Our target is Ribonuclease PH, or possibly one domain of it: MKRTAVLRRLRRAARDAGVSYDVVELTNHTGVVVGGVRSTLGRHTEIDDVTVRKFFDQYATVLGKGWWR

Our starting binder is an antibody Fv: VH: QVQLQQPGAELVKPGASVKLSCKASGYTSTRYSMHWVKQRPGRGLEWIGRIITRNDFTAYNEKFKSKATLTVDKPSSTAYMALSSLTSADSAVYYCARNGTIGDGSYFYWGQGTTLTVSS VL: QAVVTQESALTTSPGETVTLTCRSSTGAVTESHGANWVQEKPDHLFTGLIGGTSNRFPGVPARFSGSLIGDKAALTITGGQTEDEAIYFCALAHGNLLVFGGGTKLTVL

Predicted structure:
């Protein structure tokens, strides 16, 4: 999945949920905070499905289990 | 333009339950969150919880977890808050409020409130 | 448990600039708290002013601005008007939970 599509899906879900969405570019990663929950995403153009699923699941406490499906 | 319609008043007896409604009208997205807020005179505003309409995921203020249950009926665009085991402390004005578009910042569209009176 | 604190009351005059603040008991207020500002006028009339710290809702006068100042969220009214006399609530997100402040009663004399 393209990195830009991963971030877009997360941002849309945060908007739909009415929770904060904040992005901080770090040296080697993108830091993403959603509703106070922090995680990082690598800067590769394409991200494998297992990594995408793990990244999305970090936000389950604020967006719901399986929100990204 | 979104508008949120709430009944003006509800009168109930202690120990009963009540289900407060909040009907969205106008052009509404099916993807939003609905928040519920309690106001008592001199006590400000208390956030009760929210429901995400896409997946029915709820978050509650701990104070209200055993008091309130949030649901949505998507076909009718109506959100509900059920309050159980009512006491006089539950007498208050209850608002529904929904988020707006993040593109221009977060928006809250507010209902006019329902005055709940719990009286024996 | 997070507590959000606002000034209980402030007084200003028409044309003056006034700043209302919003503090969290858990630490400095950041962009991730997504500070919201709401105005209450008589008869429970609630109007959203600011969301996401600084984003003005459509139709809100330009004299209202939101920012972070030090460790707090702030609502600044530049050139206040008599109709700005109201109660102002802030709300801060702490994770997936929203916490309202106690409200600031603004008097315009």
């Amino acid at each position: 999945m393209k990195r830009t599509a991963v971030l877009r899906r997360l941002r849309r879900a945060a908007r739909d949920a009415g929770v904060s969405y904040d992005v901080v570019e770090l040296t080697n990663h993108t830091g993403v905070v959603v509703g106070g929950v922090r995680s990082t995403l690598g800067r590769h153009t394409e991200i494998d499905d297992v990594t995408v699923r793990k990244f999305f699941d970090q936000y389950a406490t604020v967006l719901g289990k399986g929100w990204w499906r | 333009q979104v508008q949120l319609q709430q009944p003006g008043a509800e009168l109930v007896k202690p120990g009963a339950s009540v289900k407060l409604s909040c009907k969205a009208s106008g052009y509404t997205s099916t993807r939003y969150s609905m928040h519920w807020v309690k106001q008592r005179p001199g006590r400000g505003l208390e956030w009760i919880g929210r429901i995400i309409t896409r997946n029915d995921f709820t978050a509650y203020n701990e104070k209200f977890k055993s008091k309130a249950t949030l649901t949505v009926d998507k076909p009718s665009s109506t959100a509900y808050m059920a309050l159980s085991s009512l006491t006089s402390a539950d007498s208050a004005v209850y608002y529904c409020a929904r988020n707006g578009t993040i593109g221009d910042g977060s928006y809250f569209y507010w209902g006019q409130g329902t005055t709940l009176t719990v009286s024996s | 448990q997070a507590v959000v604190t606002q000034e209980s009351a402030l007084t200003t005059s028409p044309g003056e600039t006034v700043t209302l603040t919003c503090r969290s008991s858990t630490g400095a207020v950041t962009e991730s708290h997504g500070a919201n500002w709401v105005q209450e006028k008589p008869d429970h009339l609630f109007t959203g002013l600011i969301g996401g710290t600084s984003n003005r809702f459509p139709g809100v006068p330009a004299r209202f601005s939101g920012s972070l100042i030090g460790d707090k969220a702030a609502l600044t009214i530049t050139g206040g008007q008599t109709e700005d006399e109201a109660i102002y609530f802030c709300a801060l997100a702490h994770g997936n939970l929203l916490v309202f402040g106690g409200g600031t009663k603004l008097t315009v004399l």

Every structure and binding effect here is a model's prediction, and none is an experimental finding. The prefixes H: and L: mark the binder's heavy and light chains, and unprefixed residues belong to the target. Numbering runs sequentially along each chain and follows no antibody scheme.

The site centres on two helical stretches, around D16 and V62, and the loops that follow them. At the first, H:R31 forms a salt bridge with D16, and H:N99 hydrogen-bonds to the R15 backbone. At the second, H:F57 lies along T61 to G64 and L:N96 rests on V62, while H:R54 and H:N55 bond to nearby target backbone. H:I52 spans the two, touching A17 and L63. Each design is made from the current lead, initially this Fv.

## Design 1: H:S33K and H:R50V

If we introduce H:S33K and H:R50V, the predicted verdict for binding is severe impairment. Originally, H:S33 grazes D16 and A17, and H:R50 grazes A17, V19 and V62. The variant cannot be placed reliably on the target, and we cannot tell which mutation is responsible.

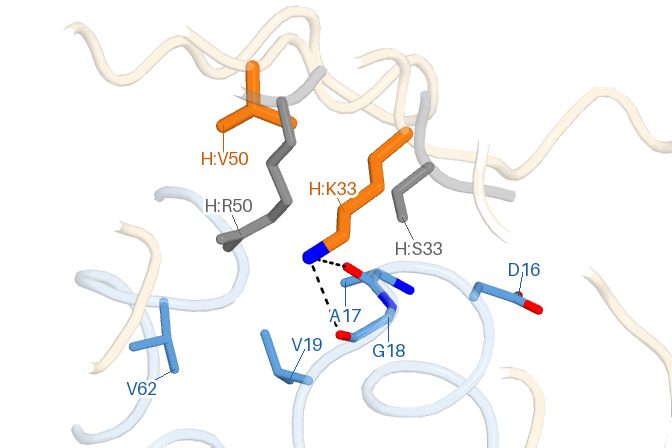
H:S33K and H:R50V near D16, A17, V19 and V62, with old side chains gray, new ones orange and target residues blue. The close-ups each come from a single predicted structure, whose polar contacts are dashed; only those that persist from model to model count as bonds in the text.

## Design 2: H:F57L and H:N99E

For H:F57L with H:N99E, the computed change in binding is essentially none. Leucine keeps T61 and V62 but gives up L63 and G64, while glutamate loses the R15 bond and only brushes G18. The binder shifts, and new packing by H:I52 and H:R54 may compensate. We keep the starting Fv.

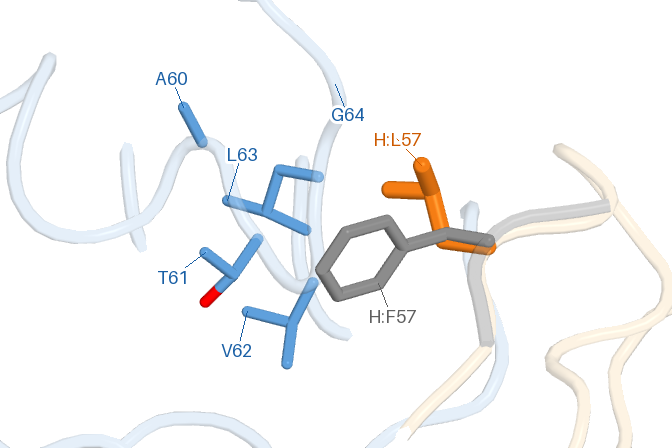
H:F57L beside A60 to G64, with the old binder overlaid on the new pose.

## Design 3: H:I102D

Through H:I102D we modify CDR-H3, and predicted affinity holds steady. Neither residue makes lasting contact with the target, which probably explains why a charge can replace a hydrophobic group. The mutation is not kept.

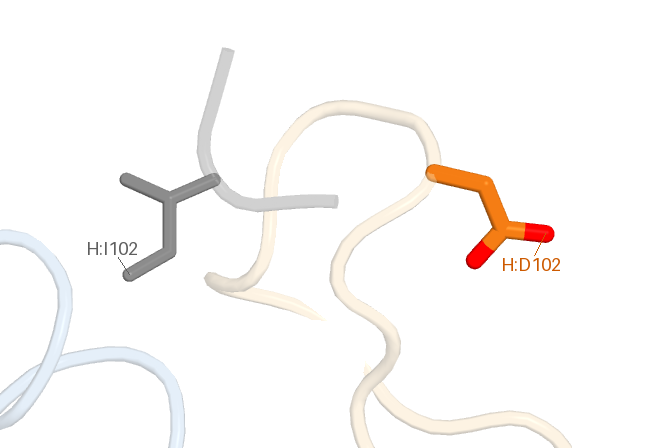
H:I102D, with the old binder overlaid on the new pose and no target residue close enough to draw.

## Design 4: H:S33P

On this prediction, H:S33P would make binding weaker. Proline packs against D16 and A17, which serine only skims, and H:Y32 gains contact with D16. So more contact need not help. Proline lacks a backbone NH and restricts the loop's shape, and either could be the cost.

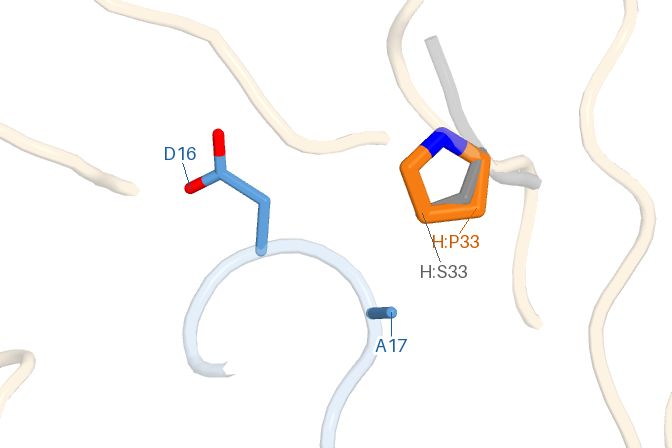
H:S33P beside D16 and A17, with the old binder overlaid on the new pose.

## Design 5: H:N99D and H:G103P

Carrying H:N99D and H:G103P, the modelled complex appears far less stable than the current lead. H:N99 normally bonds to the R15 backbone, while H:G103 has no regular partner. Aspartate may remove a needed hydrogen-bond donor, or proline may distort CDR-H3, but we have no trustworthy structure to check.

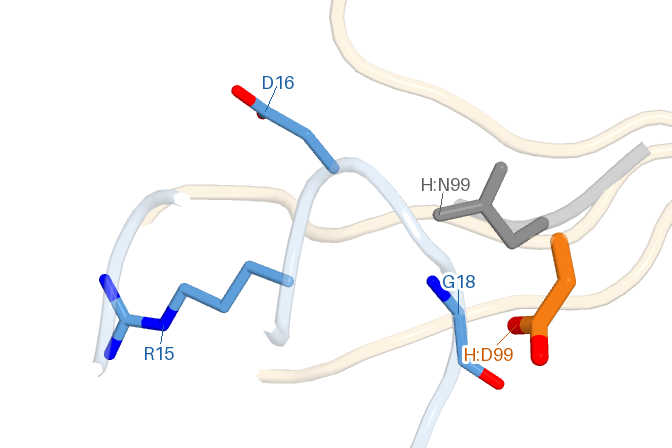
H:N99D near R15, D16 and G18, with the variant overlaid on the earlier pose.

## Design 6: H:S33G and L:G34M

Now H:S33G with L:G34M, and their predicted consequence for complex formation: a gain. H:G33 makes a backbone-to-backbone hydrogen bond with D16, perhaps because losing the side chain permits a closer approach. In CDR-L1, methionine lays a flexible, nonpolar chain on G18 and V19, where glycine had no lasting contact. H:Y32 and H:N99 also pack on D16, and H:N99 bonds to the G18 backbone. We cannot divide the credit, and both mutations pass into the current lead.

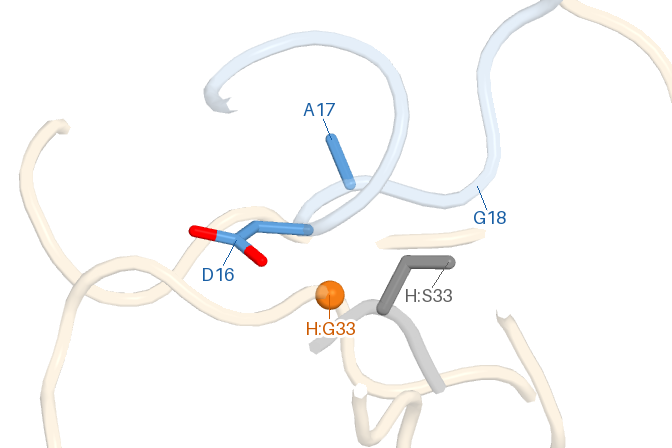
H:S33G beside D16, A17 and G18.

## Design 7: H:N55G

If H:N55G is introduced, we expect binding to be impaired. This CDR-H2 asparagine hydrogen-bonds to the L63 backbone, and glycine loses touch with the target. New packing of H:S106 on R15 apparently cannot make up for it.

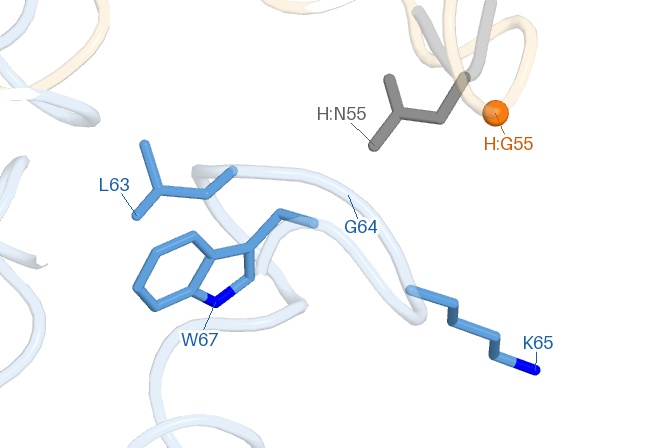
H:N55G near L63, G64, K65 and W67.

## Design 8: H:G33E, H:S106G and L:G95A

For H:G33E, H:S106G and L:G95A together, the predicted change in binding is a large decrease. In the current lead, these positions hydrogen-bond to the backbone of D16, R15 and S20, respectively. No dependable arrangement emerges for the variant. Crowding a glutamate against the acidic D16 is a plausible problem, though we have not isolated it.

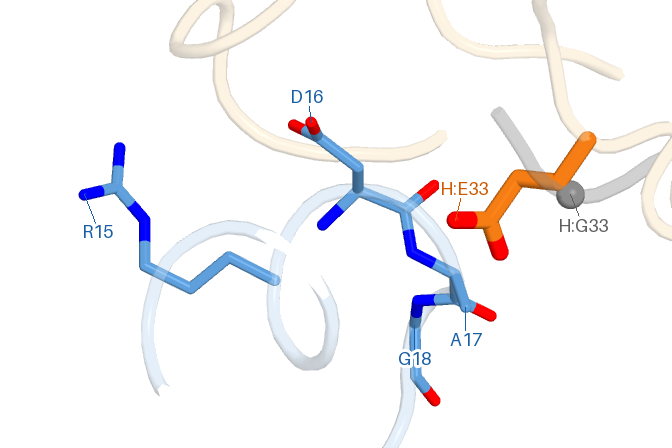
H:G33E near R15 to G18, with the variant overlaid on the earlier pose.

## Design 9: H:R50D and L:N96F

With H:R50D and L:N96F we modify both chains, and computed affinity falls sharply. In the current lead, H:R50 bonds to the A17 backbone, while L:N96 pairs its backbone with G35 and touches V62. Charge reversal or aromatic bulk could upset this region, but the variant's placement is too uncertain to say.

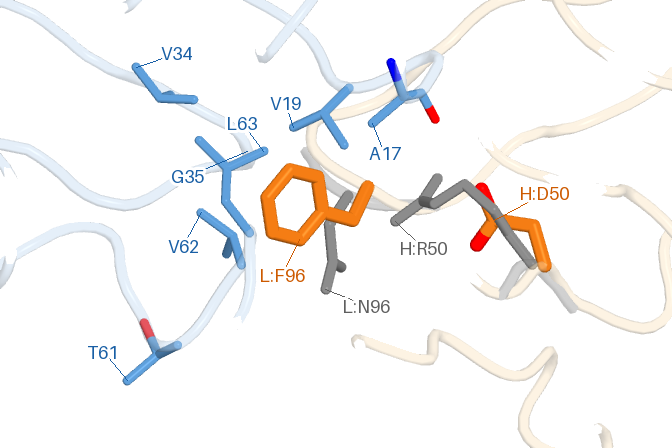
L:N96F and H:R50D near A17, G35 and V62, with the variant overlaid on the earlier pose.

## Design 10: H:F57L, L:M34G and L:G95D

As modelled, H:F57L, L:M34G and L:G95D would weaken binding. Leucine covers only V62 and L63, and removing methionine forfeits its packing on G18 and V19. Aspartate keeps the S20 bonds and adds contact with G35 and G36. The lost nonpolar packing seems the likeliest cost.

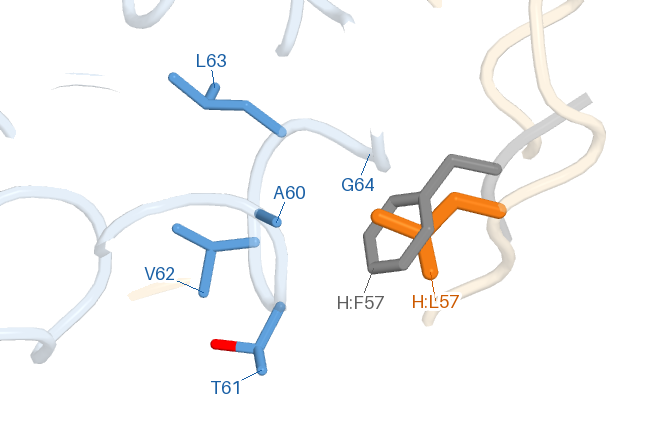
H:F57L alongside A60 to G64.

## Design 11: L:G95D

Carrying L:G95D alone, the predicted complex appears about as stable as the current lead. Again the S20 bonds survive and aspartate reaches G35 and G36, although H:R31 loses its salt bridge to D16. This points to the other mutations as the trouble in design 10. We keep glycine.

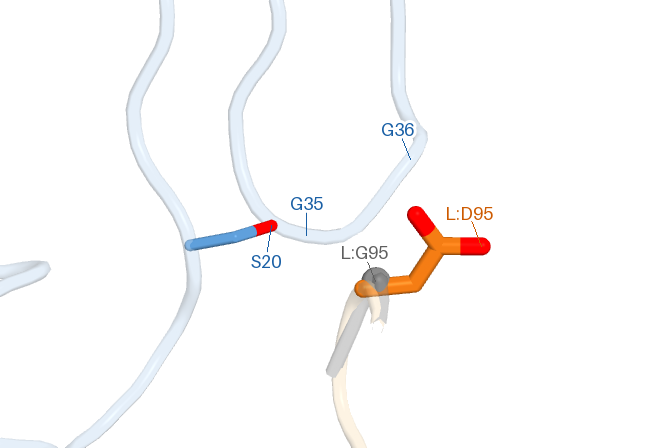
L:G95D beside S20, G35 and G36.

## Design 12: H:Y32W and H:S106D

Next, H:Y32W with H:S106D, and their computed effect on complex formation: a loss. Tryptophan rests on D16 as tyrosine does. Aspartate drops serine's bond to the R15 backbone and forms no salt bridge in return, despite the opposite charges. H:R31 and H:T101 also stop packing on D16, so the cost may be spread out.

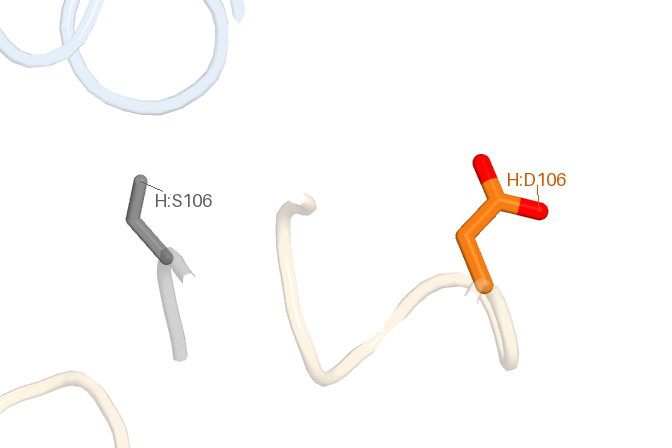
H:S106D, with the old binder overlaid on the new pose and no target residue within drawing range.

## Design 13: L:A93F

If we introduce L:A93F, the predicted verdict is weaker binding. This CDR-L3 alanine lightly touches G18 and S20. Phenylalanine packs against G18, and H:R50 gains a bond to that residue's backbone, but H:R31 loses its packing and salt bridge with D16. The ring may buy local contact at the expense of fit elsewhere.

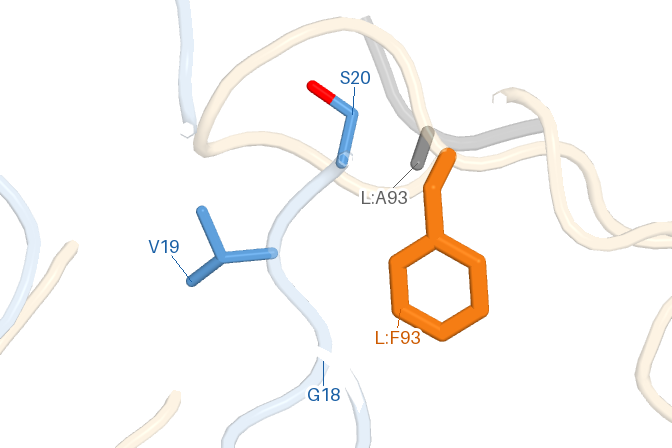
L:A93F beside G18, V19 and S20.

## Design 14: H:Y32R, H:R50N and H:G105D

For H:Y32R, H:R50N and H:G105D, the expected change in binding is a decrease. H:R32 adds a salt bridge to D16 but sits near the like-charged R12. H:N50 preserves the A17 backbone bond, and H:D105, like the glycine, stays off the target. Repulsion may contribute, as may packing lost by H:R31, H:I52 and H:T101.

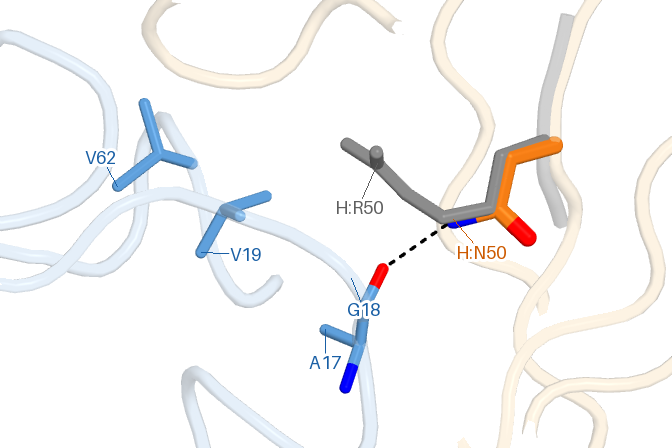
H:R50N near A17, G18, V19 and V62.

## Design 15: L:M34P

Through L:M34P we alter CDR-L1, and modelled affinity falls steeply. Proline touches S20 instead of G18 and V19, and across the interface H:R31 and H:Y32 lose their hold on D16. Its short, rigid ring probably both removes useful packing and changes how the binder sits.

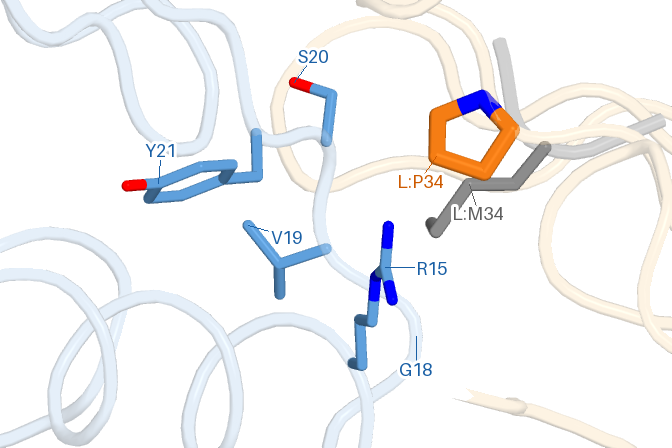
L:M34P with R15 and G18 to Y21.

## Design 16: L:L98W

On this prediction, L:L98W would make binding stronger. Leucine has no persistent contact, whereas tryptophan packs on G18 and hydrogen-bonds to its backbone. A glycine leaves its backbone exposed, which likely suits a broad ring carrying an NH donor. H:R50 also bonds to G18, while H:T101 lets go of D16. This becomes the current lead.

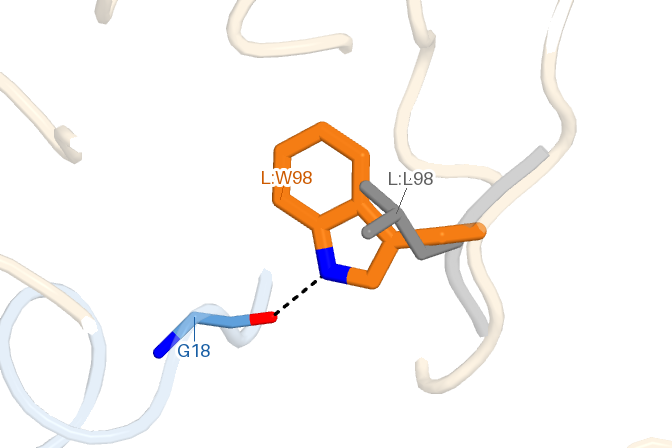
L:L98W beside G18.

## Design 17: H:T53P, H:F57V and L:F57T

Carrying H:T53P, H:F57V and L:F57T, the modelled complex appears more stable than the current lead. Valine keeps L63 and G64 but releases T61 and V62, and the other two positions have no sustained target contact before or after. H:N55 now packs on G64, and H:T101 regains its bond and packing with D16. Proline might steady CDR-H2, but the contacts do not single out a cause. We keep all three.

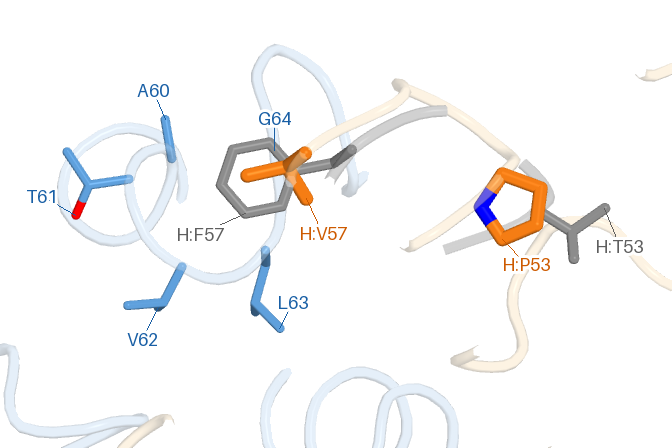
H:F57V and H:T53P with A60 to G64.

## What this target wants

Design 17 is our best overall, predicted to bind far better than the start. It carries H:S33G, H:T53P, H:F57V, L:G34M, L:F57T and L:L98W.

Its sequence is: VH: QVQLQQPGAELVKPGASVKLSCKASGYTSTRYGMHWVKQRPGRGLEWIGRIIPRNDVTAYNEKFKSKATLTVDKPSSTAYMALSSLTSADSAVYYCARNGTIGDGSYFYWGQGTTLTVSS VL: QAVVTQESALTTSPGETVTLTCRSSTGAVTESHMANWVQEKPDHLFTGLIGGTSNRTPGVPARFSGSLIGDKAALTITGGQTEDEAIYFCALAHGNLWVFGGGTKLTVL

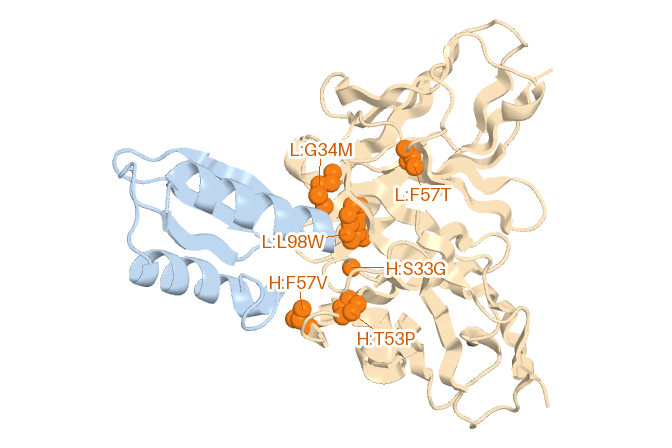
The whole final complex, with the target pale blue, the binder pale orange and side chains that differ from the start as orange spheres.

The predictions favor a binder that hydrogen-bonds to the target's exposed backbone. H:G33 does this at D16 and L:G95 at S20, using their own backbones. Polar residues supply more: H:S106 at R15, H:R50 and H:N99 around G18, H:N55 at L63 and H:R54 at W67. Complementary charges complete the pattern, with H:R31 facing D16 and H:D104 facing R11 and R15.

For packing, they favor a flexible hydrophobic residue, L:M34, over G18 and V19, and an aromatic donor, L:W98, on G18. Around L63, the modest nonpolar side chains of H:I52 and H:V57 suffice in the final combination.

They disfavor proline in place of H:G33 or L:M34, a bulky ring in place of L:A93, and removal of the H:N55 side chain. Long charged replacements for H:G33 are also suspect, though seen only alongside other mutations. Above all, the predictions favor added contacts that leave the grip on R15 and D16 largely intact.